Biochemist: This site on a STAS domain-containing protein from Nocardia mixes nonpolar side chains with acidic and basic ones. How does a nanobody cover the greasy parts without leaving charges buried and unpaired?

The target sequence is: MQGPRRKGLDGMGQQWSGFEIATEARDTAVVVTAAGEVDMVTAVRLREALDAAQRTSGIPTVLDLSRIDFFDSSGLEVLVDLHHRARLRVVASAAVRRPLGVTGLDRVLDVYDDLAAALAG

The starting nanobody is: QVQLVESGGGLVQAGGSLRLSCAASGYTESIFLMGWFRQAPGKEREGVAAMIIRNGLTLYADSVKGRFTISRDKGKNTVYLQMDSLKPEDTATYYCAATESVGGLLEFAHWGQGTQVTVSS

Computed backbone of the complex, before any changes:
Amino acid sequence: MQGPRRKGLDGMGQQWSGFEIATEARDTAVVVTAAGEVDMVTAVRLREALDAAQRTSGIPTVLDLSRIDFFDSSGLEVLVDLHHRARLRVVASAAVRRPLGVTGLDRVLDVYDDLAAALAG
Amino acid sequence: QVQLVESGGGLVQAGGSLRLSCAASGYTESIFLMGWFRQAPGKEREGVAAMIIRNGLTLYADSVKGRFTISRDKGKNTVYLQMDSLKPEDTATYYCAATESVGGLLEFAHWGQGTQVTVSS
């Protein structure tokens, strides 16, 4: 049984497979928004989007993971790698905060409760 | 289980150096990340440096970047923290931690007993 389909990301070229990612350039930041589950398969798409965001601007990248329901070590590796290359601001859901807390990376990465806080940086 | 043993703490004058070691033993094949944390009296524990063991990617707290270096031996079972240009503000108990990933799921963090670093002016 399938739930309702989302319409909001069709114009951004994203897949309808339950993992969604979109990039929006704003005046002061590039915002990459992801929803669904980050695992070994979908982490590739997350990395690709963040790579592109960091190459196409001289302004900070904000990664909004507030709608992520599952986030594993593949996702953490992406965060560490991209943060190592250039500073990354991360908005984290509970599902993202848990592995960050277990690893202690929440004390080293720039983690925010919501997008407004992350944009204010 | 994973067991962690720290060594290398001590008393040093400001501007000096120390090298901490953390040896991991037990079921080490699933270790995803090893890192160093510190806690000074009256302060919260904070992350200092971390390494993803599989690929050697590193992350540093801003307060230590450029002065501290995390590294590992060939076997990936021992990590080191080289601490140069030490300041009195670096005085703390330093803890090694390791987080396992099993099937991508992050499990409990394992902690060492801590080693004292004291930097005198």
């Amino acid at each position: 049984m399938q739930g309702p389909r989302r319409k909001g990301l069709d114009g951004m070229g994203q897949q309808w497979s339950g993992f969604e990612i979109a990039t929006e350039a704003r005046d002061t930041a590039v915002v990459v928004t992801a929803a669904g589950e980050v695992d070994m398969v979908t982490a590739v798409r997350l990395r690709e989007a963040l790579d592109a965001a960091q190459r196409t601007s001289g302004i900070p990248t904000v990664l909004d993971l507030s709608r992520i329901d599952f986030f594993d070590s593949s996702g953490l590796e992406v965060l560490v790698d991209l943060h190592h290359r250039a500073r990354l601001r991360v908005v984290a859901s509970a599902a993202v905060r848990r592995p960050l807390g277990v690893t202690g990376l929440d004390r080293v990465l720039d983690v925010y409760d919501d997008l407004a806080a992350a944009l204010a940086g | 289980q994973v067991q962690l043993v720290e060594s290398g703490g001590g008393l040093v004058q400001a501007g000096g150096s120390l090298r901490l070691s953390c040896a991991a033993s037990g079921y080490t094949e699933s270790i995803f990340l090893m890192g160093w944390f510190r806690q000074a009296p009256g302060k919260e524990r904070e992350g200092v440096a971390a390494m993803i063991i599989r690929n050697g990617l590193t992350l540093y707290a801003d307060s230590v970047k450029g002065r501290f270096t995390i590294s590992r031996d060939k076997g990936k079972n021992t990590v080191y923290l080289q601490m140069d240009s030490l300041k009195p503000e670096d005085t703390a108990t330093y803890y090694c931690a390791a987080t396992e990933s099993v099937g991508g799921l992050l499990e409990f963090a394992h902690w060492g007993q801590g080693t004292q670093v004291t930097v005198s002016s």

Structural biologist: It initially sets its three CDR loops against a largely helical surface, with framework residues Glu44 and Asp62 pairing with target Arg107 and Arg87. All structures and binding outcomes here are computed, not measured. Numbering runs sequentially along each chain, without an antibody scheme.

Biochemist: Hypothetically, would I52H/R54I in CDR2 make binding worse or better?

Structural biologist: Far worse, by prediction. Binder Ile52 rests against target Glu77 and Val80, while Arg54 forms a salt bridge with that glutamate. The variant has no reliable pose. Giving up nonpolar packing and a charge pair could each hurt, but this round cannot separate them.

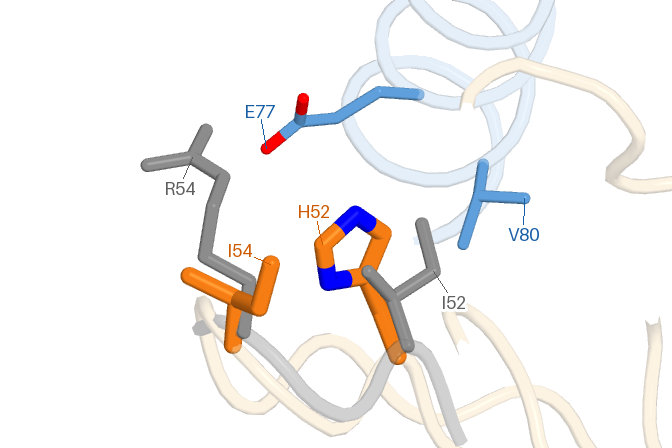
I52H/R54I overlaid on the earlier pose near target Glu77 and Val80, with old side chains gray, new ones orange and target residues blue. The close-ups each come from a single predicted structure, whose polar contacts are dashed; some don't hold up in repeat predictions, and the text doesn't count them.

Biochemist: Does F32N/L33V in CDR1 undermine what the working design does well?

Structural biologist: Yes, severely, in the prediction. Binder Phe32 covers target Ser73 and Leu76, and Leu33 meets target Leu105. With smaller replacements, one polar, no convincing complex emerges. Lost hydrophobic coverage is a plausible cause.

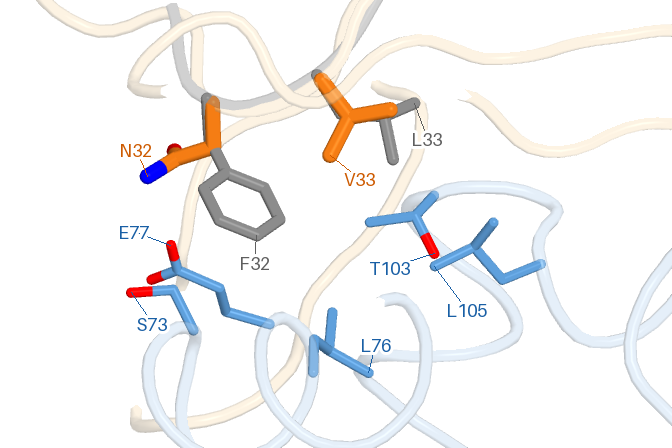
F32N/L33V overlaid on the earlier pose beside target Ser73, Leu76 and Leu105.

Biochemist: What is the expected effect of G104L in CDR3?

Structural biologist: It is expected to diminish binding greatly. Binder Gly104 hydrogen-bonds to target Ser73 through its backbone. Leucine preserves that and adds packing on target Met40 and Asp72, but binder Ser101 loses its hydrogen bond to Ser73. The loop may need glycine's compactness or flexibility.

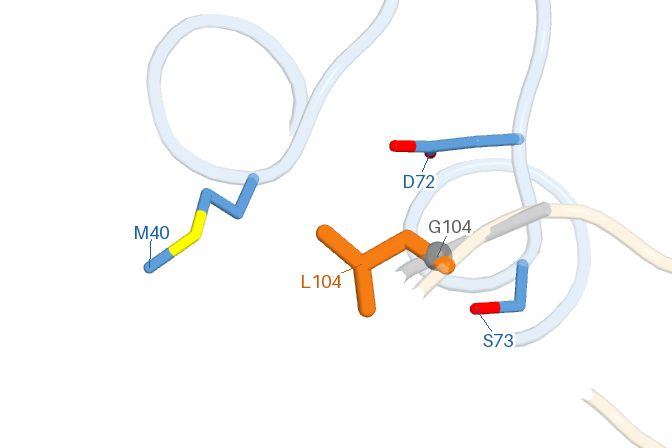
G104L with target Met40, Asp72 and Ser73.

Biochemist: How would binding shift with F108Q, also in CDR3?

Structural biologist: It would probably strengthen. Binder Phe108 only grazes target Val102, and glutamine does likewise, so the contacts do not explain the gain. A polar amide may simply suit a position with so little to pack against. F108Q joins the working design.

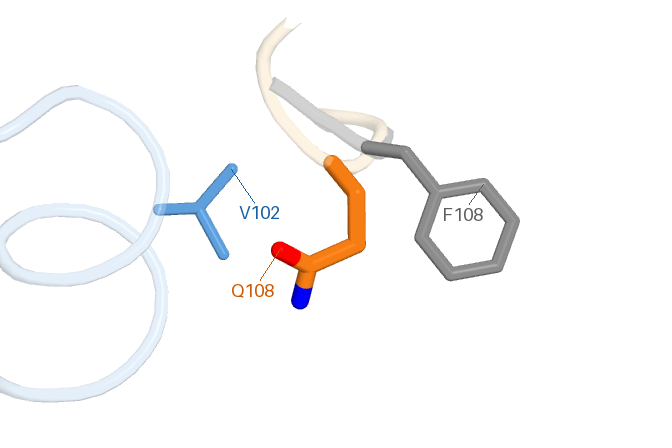
F108Q beside target Val102.

Biochemist: Can L57G/A109M be regarded as beneficial?

Structural biologist: No, it is predicted to be about neutral. In CDR2, glycine gives up most of Leu57's packing on target Asp81, while binder Asn55 gains a hydrogen bond there and packs on Glu77. Binder Thr58 gains one to target His84. In CDR3, Ala109 skims target Val102, whereas methionine lies against Thr103. Gains and losses may cancel, and neither mutation is kept.

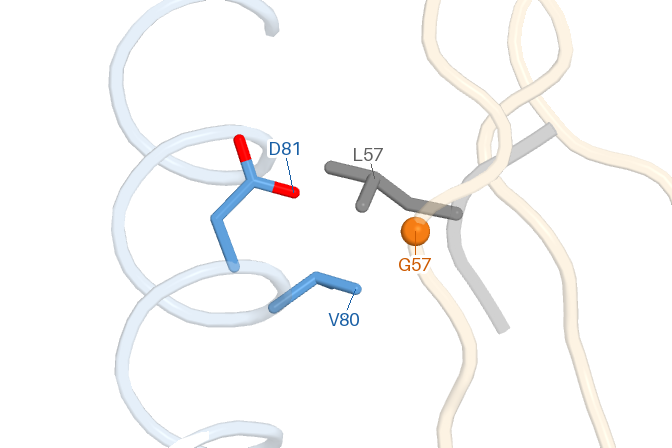
L57G near target Val80 and Asp81.

Biochemist: Would L33K make the nanobody a worse or better binder?

Structural biologist: Much worse, according to the model. Binder Leu33 offers target Leu105 a hydrophobic partner, and with lysine the complex has no dependable pose. I infer that a charge is hard to accommodate against this nonpolar patch.

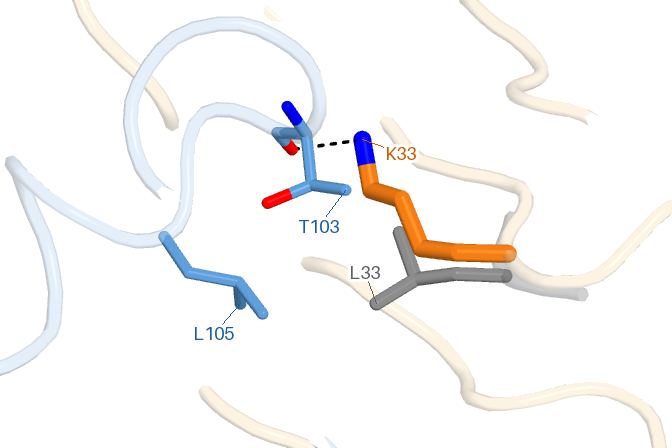
L33K with target Thr103 and Leu105.

Biochemist: Does L59Q/L105P undermine the working design?

Structural biologist: Yes, the predicted loss is large. Binder Leu59, in CDR2, sits among target Val80, His83, Val108 and Leu109, and the binder's Leu105, in CDR3, touches target Phe70. The variant cannot be placed with confidence. Glutamine brings polarity into a greasy cluster and proline restricts the backbone, so either could be responsible.

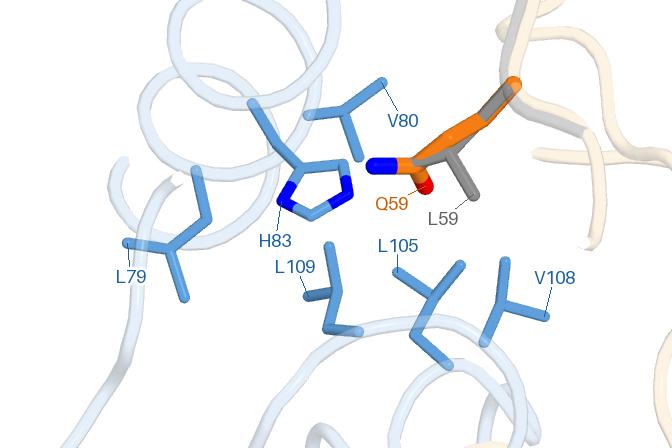
L59Q overlaid on the earlier pose among target Val80, His83, Val108 and Leu109.

Biochemist: What should we expect from F32L?

Structural biologist: Sharply diminished binding is expected. Leucine touches target Glu77 in place of Ser73 and Leu76. Binder Ile52 also loses target Glu77, and Leu106 loses Leu76. Binder Leu57 picks up target His84, but Lys65 comes near the like-charged target Arg87. Since leucine is hydrophobic too, the ring's size and shape probably matter.

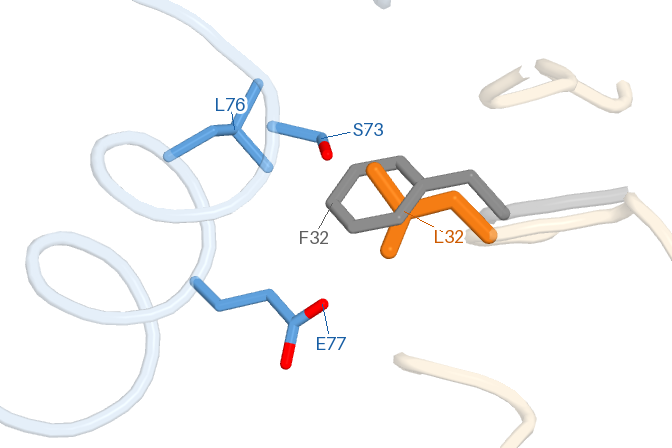
F32L with target Ser73, Leu76 and Glu77.

Biochemist: How would binding shift with I52H alone?

Structural biologist: It would likely weaken a great deal. Isoleucine's packing on target Glu77 and Val80 gives way to a complex with no trustworthy pose, although binder Arg54 remains. A flat, polar imidazole seems a poor substitute for a branched hydrocarbon. It could account for the first round's result, leaving the effect of R54I unknown.

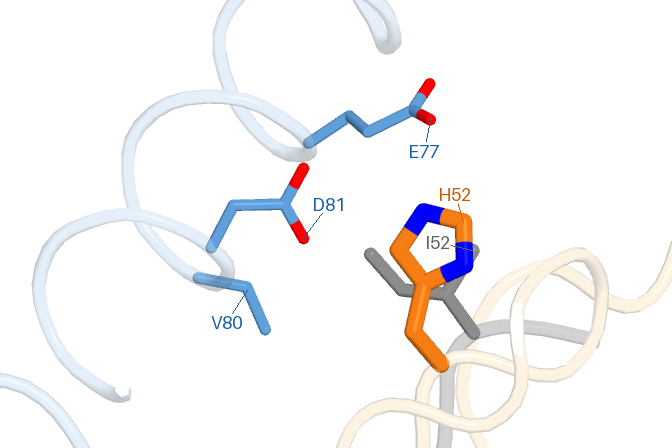
I52H near target Glu77, Val80 and Asp81.

Biochemist: Is L57Y/T58I beneficial for engaging the target?

Structural biologist: No, it is computed to make little difference. Tyrosine lies against target Asp81 as leucine does, and binder Phe32 gains contact with Glu77. Binder position 58 hydrogen-bonds to target His84 through its backbone, which isoleucine can do as well as threonine. The working design stays unchanged.

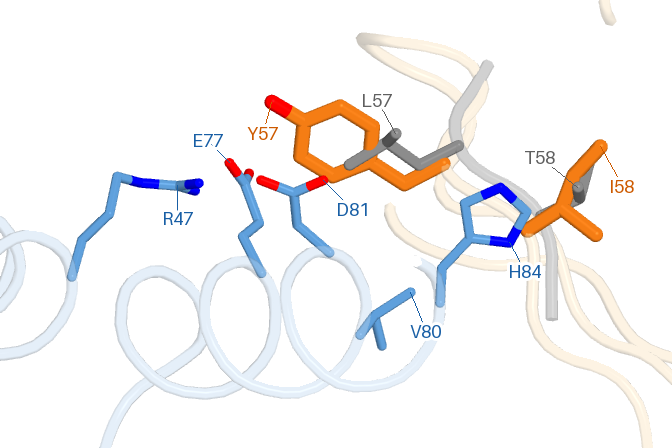
L57Y/T58I with target Asp81 and His84.

Biochemist: Hypothetically, is binding worse or better with L59D/S101Y?

Structural biologist: Far worse, as modelled, and no credible pose is found. Aspartate puts a charge where binder Leu59 meets target Val80, Val108 and Leu109. Tyrosine puts a bulky ring where Ser101, in CDR3, hydrogen-bonds to target Ser73. Both look costly, but their shares are unknown.

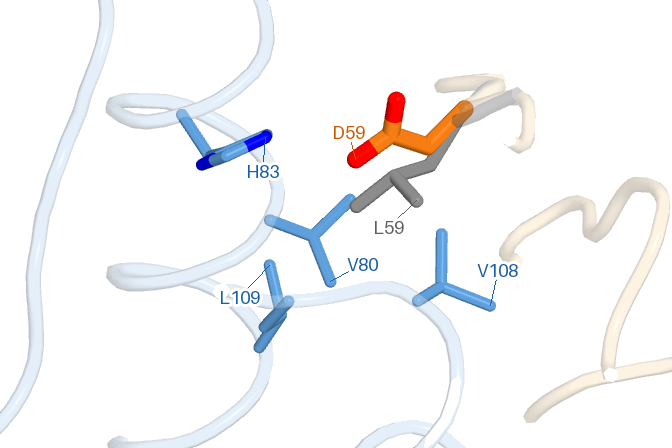
L59D overlaid on the earlier pose among target Val80, His83, Val108 and Leu109.

Biochemist: Does L57S/L106I undermine the existing interface?

Structural biologist: No, it is predicted to build on it. Serine replaces leucine's packing on target Asp81 with a hydrogen bond, and binder Asn55 also bonds to that aspartate. In CDR3, Ile106 retains target Ser73, Leu76 and Pro99 while trading Thr103 for Val102. Polar partners suit a carboxylate and isoleucine suits valine, but neither mutation can take the credit alone. Both join F108Q in the working design.

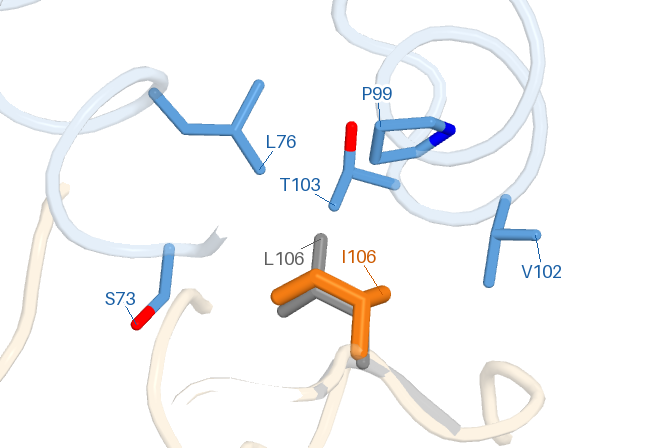
L106I with target Ser73, Leu76, Pro99, Val102 and Thr103.

Biochemist: What is the expected effect of F32L/L59F?

Structural biologist: Binding is expected to fall steeply. Binder Leu32 touches target Ser73 and Glu77 but misses Leu76. Phe59 keeps target Val80 and Val108 and reaches Leu105, losing His83 and Leu109. Binder Gly104 also loses some hydrogen bonding to target Ser73, and Ile106 loses Val102. F32L is damaging by itself, so we cannot judge L59F.

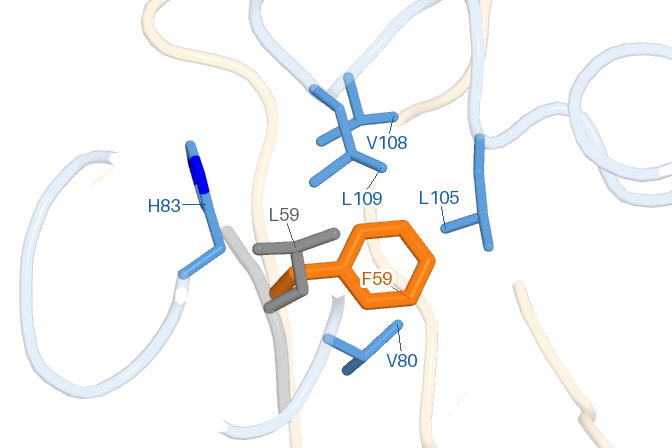
L59F among target Val80, His83, Leu105, Val108 and Leu109.

Biochemist: How would binding respond to L59R?

Structural biologist: It would likely weaken. Arginine keeps much of leucine's packing and hydrogen-bonds to target His83 and the backbone of Val108. However, it loses target Val80 and brings positive charge near Arg87, while binder Arg45 loses its backbone hydrogen bond to target Arg107. Those costs apparently outweigh the new bonds.

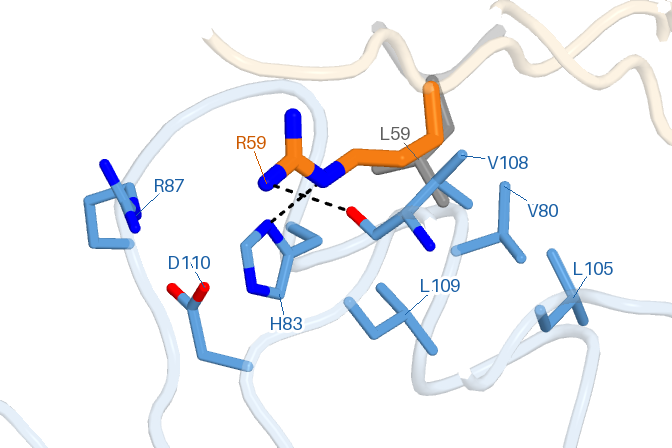
L59R with target Val80, His83, Arg87 and Val108.

Biochemist: Can the binder's L105M be counted as beneficial?

Structural biologist: No, it looks inconsequential in the prediction. Methionine rests on target Phe70 just as leucine does, suggesting that either nonpolar chain serves against this ring. The working design keeps leucine.

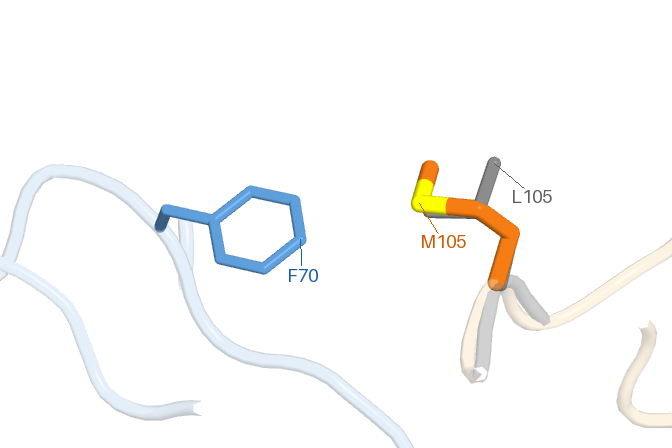
L105M beside target Phe70.

Biochemist: Would T99L in CDR3 make binding worse or better?

Structural biologist: Considerably worse, by prediction. Both threonine and leucine contact target Thr103, but binder Ile106 loses its packing on Val102. The larger side chain may disturb the loop, although that small change in contacts hardly explains so large a drop.

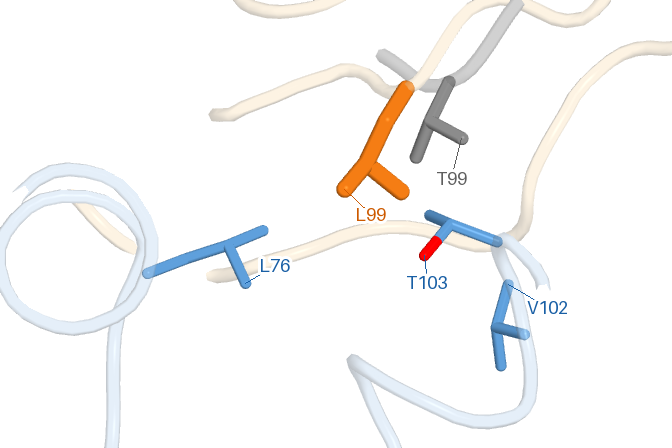
T99L with target Leu76, Val102 and Thr103.

Biochemist: Does L33Y/S101A undermine the working design?

Structural biologist: Yes, it is predicted to do so badly. Tyrosine retains leucine's contact with target Leu105, packs on Thr103 and hydrogen-bonds to its backbone. Alanine lacks the hydroxyl that links binder Ser101 to target Ser73, and scarcely reaches it. That lost bond or the ring's bulk could be the cause.

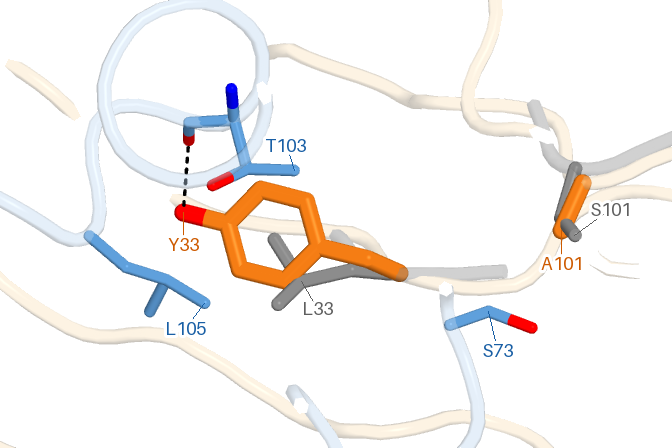
L33Y/S101A with target Ser73, Thr103 and Leu105.

Biochemist: Which design comes out best overall?

Structural biologist: The one carrying L57S/L106I/F108Q. It has a confidently modelled interface and is predicted to bind far better than the starting nanobody.

Its sequence is: QVQLVESGGGLVQAGGSLRLSCAASGYTESIFLMGWFRQAPGKEREGVAAMIIRNGSTLYADSVKGRFTISRDKGKNTVYLQMDSLKPEDTATYYCAATESVGGLIEQAHWGQGTQVTVSS

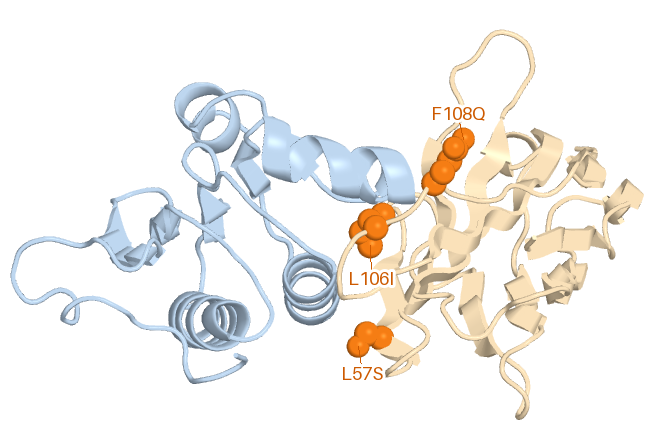
The whole final complex, with the target pale blue, the binder pale orange and the side chains changed by L57S/L106I/F108Q as orange spheres.

Biochemist: So what does this target want from a binder?

Structural biologist: The predictions favor closely fitted nonpolar side chains: binder Phe32 over target Ser73 and Leu76, Leu33 against target Leu105, Ile52 against Val80, and Leu59 in the cluster around Val108. In CDR3, they favor small residues, with Thr99 by target Thr103 and with Gly104 and Ser101 hydrogen-bonding to Ser73. Binder position 105 accepts leucine or methionine against target Phe70.

The best design also pairs Ile106, near target Pro99 and Val102, with Ser57, which joins Asn55 in bonding to target Asp81, though position 57 appears tolerant. It retains salt bridges from binder Glu44, Arg54 and Asp62 to target Arg107, Glu77 and Arg87, respectively. Glutamine is preferred to phenylalanine at the binder's peripheral position 108.

The predictions argue against shrinking the binder's ring at 32, putting histidine at 52, introducing positive charge at 33 or 59, and enlarging 99 or 104 to leucine. Extra contacts do not guarantee better predicted binding, especially when neighboring ones are lost.